The binder covers a patch of loops and short helical stretches on type-4 uracil-DNA glycosylase, a DNA repair enzyme from an Actinomycetes bacterium. This surface mixes arginines, acidic residues and small nonpolar areas.

Target: MSNSRGIAELEVIRMEAQGCQRCELAESRGHVVFGEGRADANVFFIGEAPGRLEDEQGLPFVGRSGVLLRSLLADAGVAEEEVFITSVIKCRPPDNRDPKRDEISACSGWLEAQVQLIAPLLICTLGNFALRLVRGDRAGISSVHGVPEEREVFGHAALVLPLFHPAAALRSTQTRSLLRDDIAQIPALLREAERQRSASPSA

Starting 82-residue minibinder: MLEGVSPRGLEIMEEVAQDYLEASAGTGTTALDEDDIYEARIEVRYRASDNEDADDITERFNALLSAERDALAVLEAVEAAL

The binder's second helix makes most of the contacts. All structures and outcomes here are computed, not measured.

## Variant 1

Is the interaction likely to be reinforced by mutating binder glutamate 39 to tyrosine?

Prediction: No, likely undermined. Glu39, on the second helix, forms salt bridges with target Arg64 and Arg171. The tyrosine variant yields no reliable pose, so the cause is uncertain.

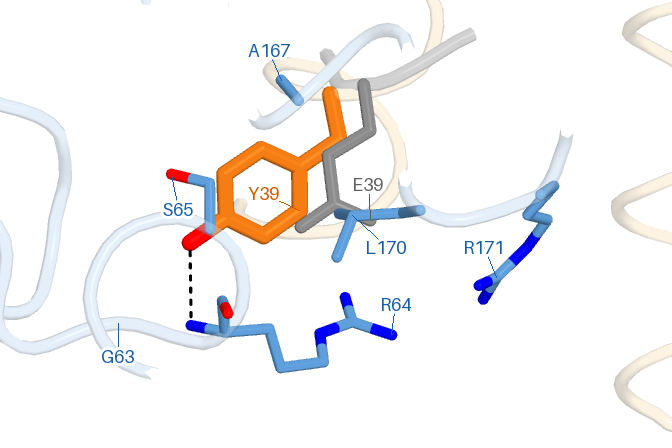
Glutamate 39 to tyrosine, with the old side chain gray, the new one orange, and target residues including Arg64 and Arg171 blue. Dashes in these pictures mark polar contacts in a single prediction; the text goes by what most predictions agree on, which may be fewer bonds.

## Variant 2

How does the tyrosine 38 to arginine variant bind compared with the running best?

Prediction: More tightly. Tyr38, on the same helix, rests against target Asn96. Arginine keeps that contact, adds Gly51 and hydrogen-bonds to the Ala49 backbone, probably helped by its reach. The mutation is carried forward.

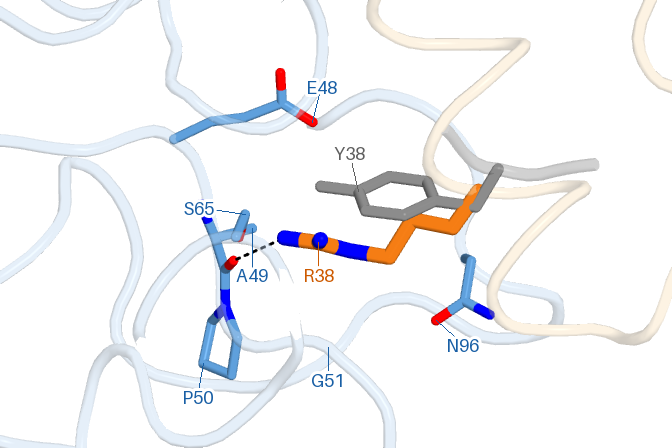
Tyrosine 38 to arginine, with target Ala49, Gly51 and Asn96.

## Variant 3

What happens to affinity when binder aspartate 33 becomes leucine?

Prediction: It holds about steady. This loop residue loses its salt bridge with target Arg64, and leucine finds no lasting partner. The bridge appears dispensable, but Asp33 stays.

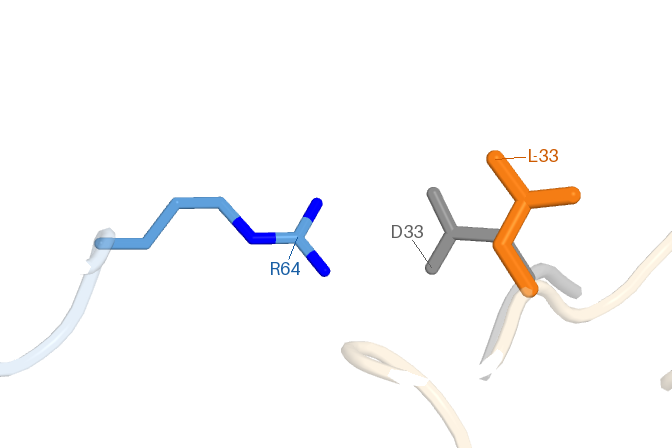
Aspartate 33 to leucine, with target Arg64.

## Variant 4

Would a colleague be correct that mutating binder arginine 45 to isoleucine weakens binding?

Prediction: Yes. Arg45, on the second helix, pairs with target Asp98 and lies against Phe129. Isoleucine loses both and only grazes Asn128. Its branching close to the backbone may fit poorly here.

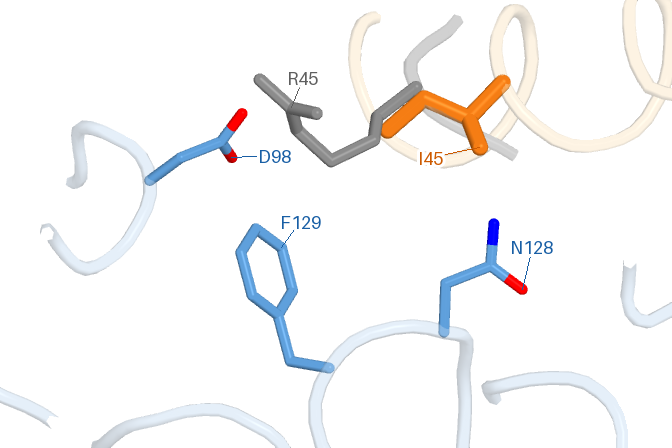
Arginine 45 to isoleucine, with target Asp98, Asn128 and Phe129.

## Variant 5

Does changing binder glutamate 39 to arginine loosen the hold on the target?

Prediction: Yes, greatly. No dependable pose emerges. A long, positive side chain plausibly suits neither the space nor the charge beside target Arg64 and Arg171.

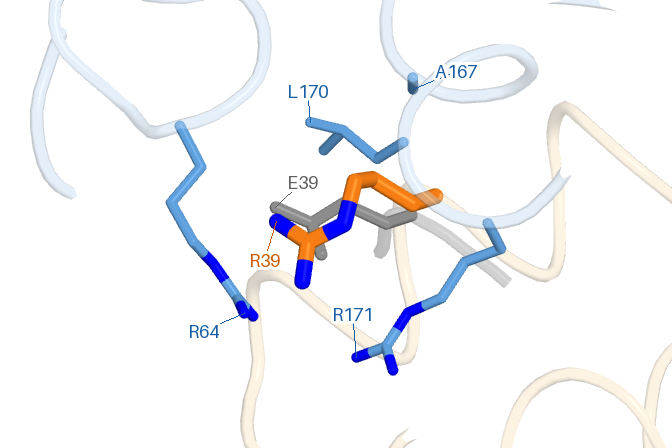
Glutamate 39 to arginine, with target Arg64 and Arg171.

## Variant 6

Is binding likely to be strengthened by mutating binder glutamate 39 to glutamine?

Prediction: No, likely much weakened. Glutamine has glutamate's shape without the charge that pairs with the target arginines. With the pose again unresolved, contacts cannot establish the cause.

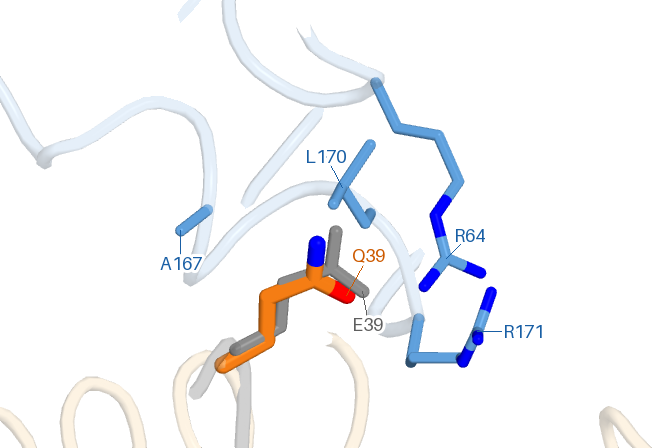
Glutamate 39 to glutamine, with target Arg64 and Arg171.

## Variant 7

How does the asparagine 62 to arginine variant compare with the running best?

Prediction: It binds more tightly. From the binder's third helix, Asn62 scarcely reaches target Asp95. The longer arginine seems to close the gap, hydrogen-bonding to that residue's backbone and lying against Asn96 and Arg97. It is kept.

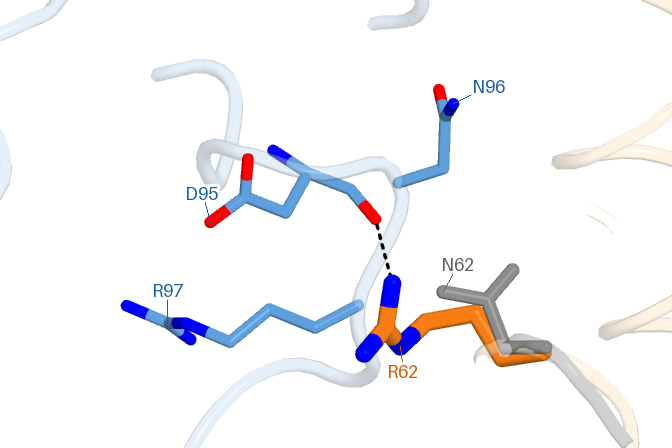
Asparagine 62 to arginine, with target Asp95, Asn96 and Arg97.

## Variant 8

What becomes of affinity when binder tyrosine 46 is mutated to aspartate?

Prediction: It rises. Tyr46, late in the second helix, leans on target Ile141, Ser142 and Phe164. Aspartate still touches Ile141 and Phe164, adds Ala168, and hydrogen-bonds to Asn128 and the His165 backbone, while its own backbone bonds to Ser142. A compact acceptor apparently serves this site better than a ring. This becomes the running best.

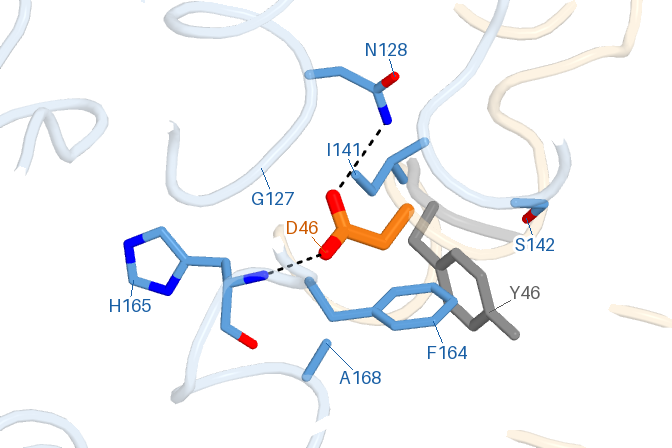
Tyrosine 46 to aspartate, with target Asn128, Ser142 and His165.

## Variant 9

Is it true that mutating binder glutamate 34 to arginine makes binding poorer?

Prediction: No, binding is comparable. At the start of the second helix, a hydrogen bond to target Asn96 gives way to contact with Arg52, where packing may offset repulsion. Glu34 stays.

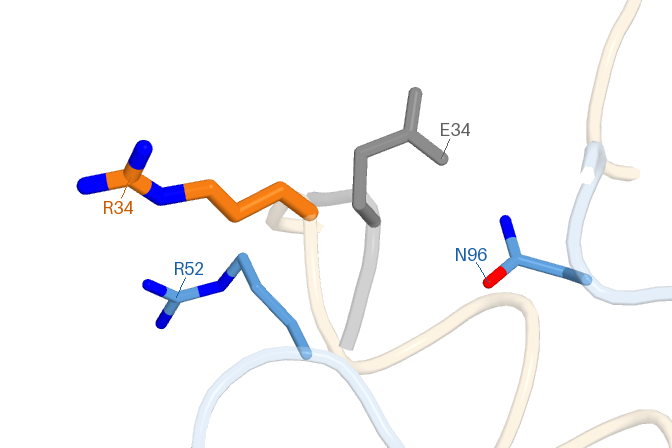
Glutamate 34 to arginine, with target Arg52 and Asn96.

## Variant 10

Does changing binder aspartate 33 to tryptophan reduce the hold?

Prediction: No, it is essentially unaffected. Like leucine, tryptophan gives up the bridge to target Arg64 and settles against nothing on the target. It is not adopted.

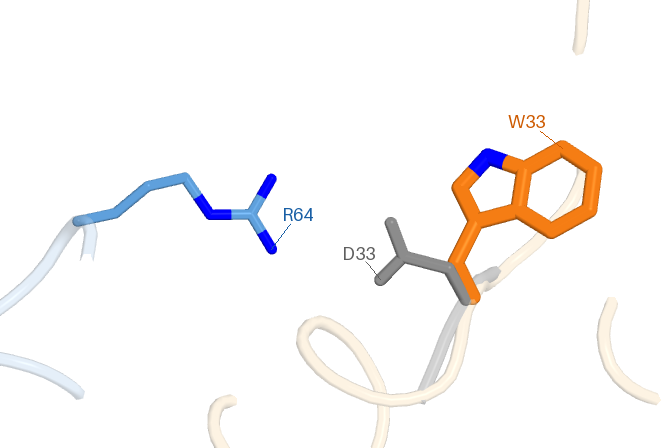
Aspartate 33 to tryptophan, with target Arg64.

## Variant 11

Is the interaction likely to be reinforced by mutating binder arginine 41 to lysine?

Prediction: No, likely severely undermined. Arg41, midway along the second helix, bridges target Glu48 and Asp98 and lies along Asn96 to Asp98. Lysine retains the Asp98 bridge and a hydrogen bond to the Asn96 backbone, but loses Glu48 and the packing. The binder's first helix also loses contacts with target Arg171. Arginine's broad, forked tip probably holds more partners than a single amine can.

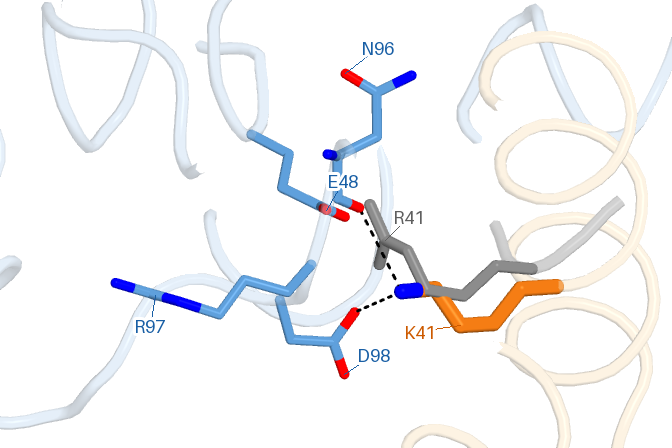
Arginine 41 to lysine, with target Glu48, Asn96 and Asp98.

## Variant 12

How does the isoleucine 42 to leucine variant bind relative to the running best?

Prediction: About equally well. From the middle of the binder's second helix, both isomers touch target Glu48, His165 and Ala167, suggesting that either shape fits. Ile42 remains.

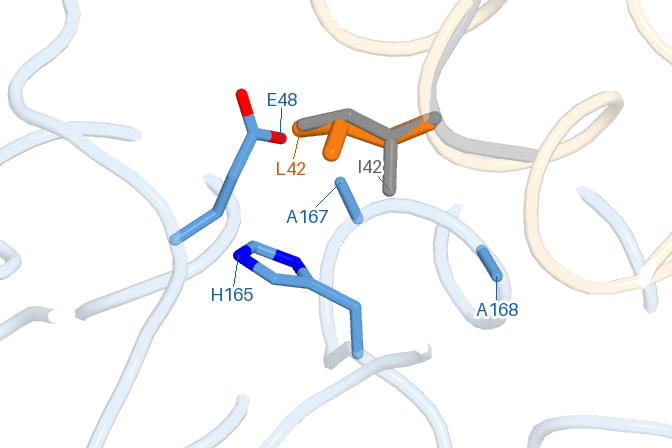
Isoleucine 42 to leucine, with target Glu48, His165 and Ala167.

## Variant 13

What happens to affinity when binder arginine 45 becomes leucine?

Prediction: It changes little. Leucine loses the bridge to target Asp98 but, unlike isoleucine, preserves packing against Asn128 and Phe129. That packing may matter more than charge, although new contacts elsewhere could compensate and isoleucine was tried in an earlier design. Arg45 stays.

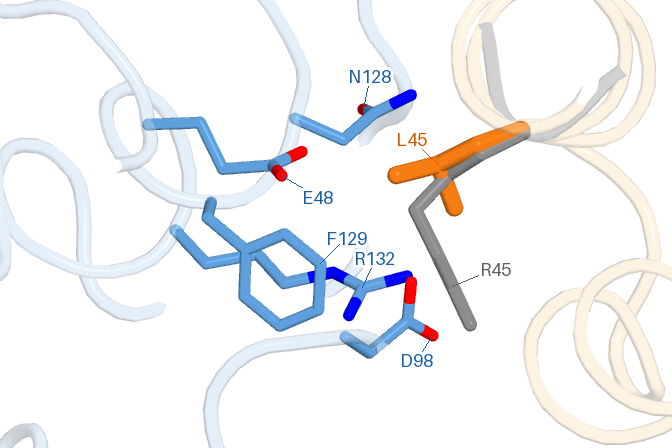
Arginine 45 to leucine, with target Asp98, Asn128 and Phe129.

## Variant 14

Should we believe a colleague who expects weaker binding from mutating binder aspartate 36 to asparagine?

Prediction: No, binding is similar. Salt bridges from the second helix to target Arg64 and Arg171 fade to glancing contacts, perhaps harmlessly because binder Glu39 also pairs with both. Asp36 is retained.

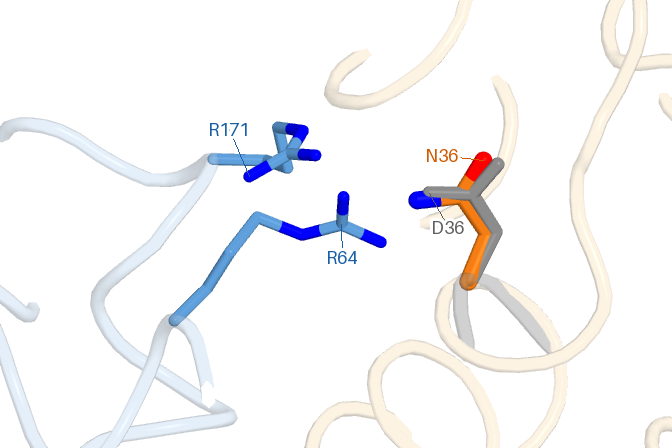
Aspartate 36 to asparagine, with target Arg64 and Arg171.

## Variant 15

Does mutating binder glutamate 39 to asparagine weaken the hold?

Prediction: No, it is about the same. Asparagine loses both salt bridges but still nestles against target Ala167 and Leu170, so negative charge is not essential here. Its small size may help, or the mutations adopted since glutamine was tried may cushion the loss. Glu39 stays.

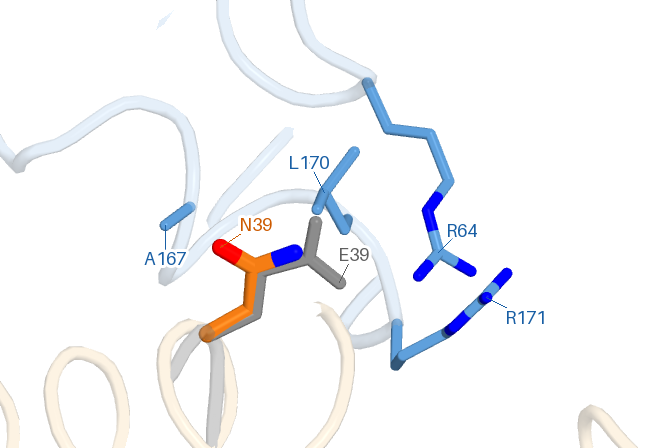
Glutamate 39 to asparagine, with target Arg64, Ala167, Leu170 and Arg171.

## The resulting design

The best design is variant 8, combining tyrosine 38 to arginine, asparagine 62 to arginine and tyrosine 46 to aspartate. Its interface is confidently modelled, and it is predicted to bind far better than the start.

Final sequence: MLEGVSPRGLEIMEEVAQDYLEASAGTGTTALDEDDIREARIEVRDRASDNEDADDITERFRALLSAERDALAVLEAVEAAL

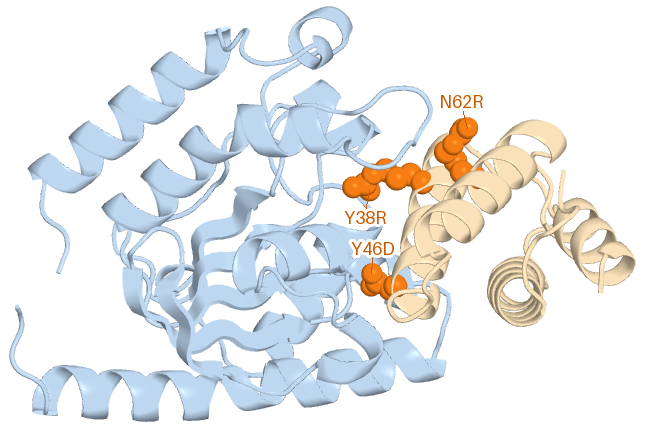
The final complex, with the target pale blue, the binder pale orange and the mutated side chains as orange spheres.

## What this target wants

The predictions favor an interface carried by the binder's second helix, with support from the third. They favor arginines at binder positions 38 and 62, reaching target backbone, and at 41, spanning target Glu48 and Asp98. Position 46 prefers aspartate to tyrosine, hydrogen-bonding with target Asn128 and His165.

Binder position 42 accepts isoleucine or leucine, 45 arginine or leucine, and 39 glutamate or, at least in the final design, asparagine. Positions 33, 34 and 36 tolerate the mutations tried without gaining from them. The predictions argue against lysine at 41, isoleucine at 45, and tyrosine, arginine or glutamine at 39.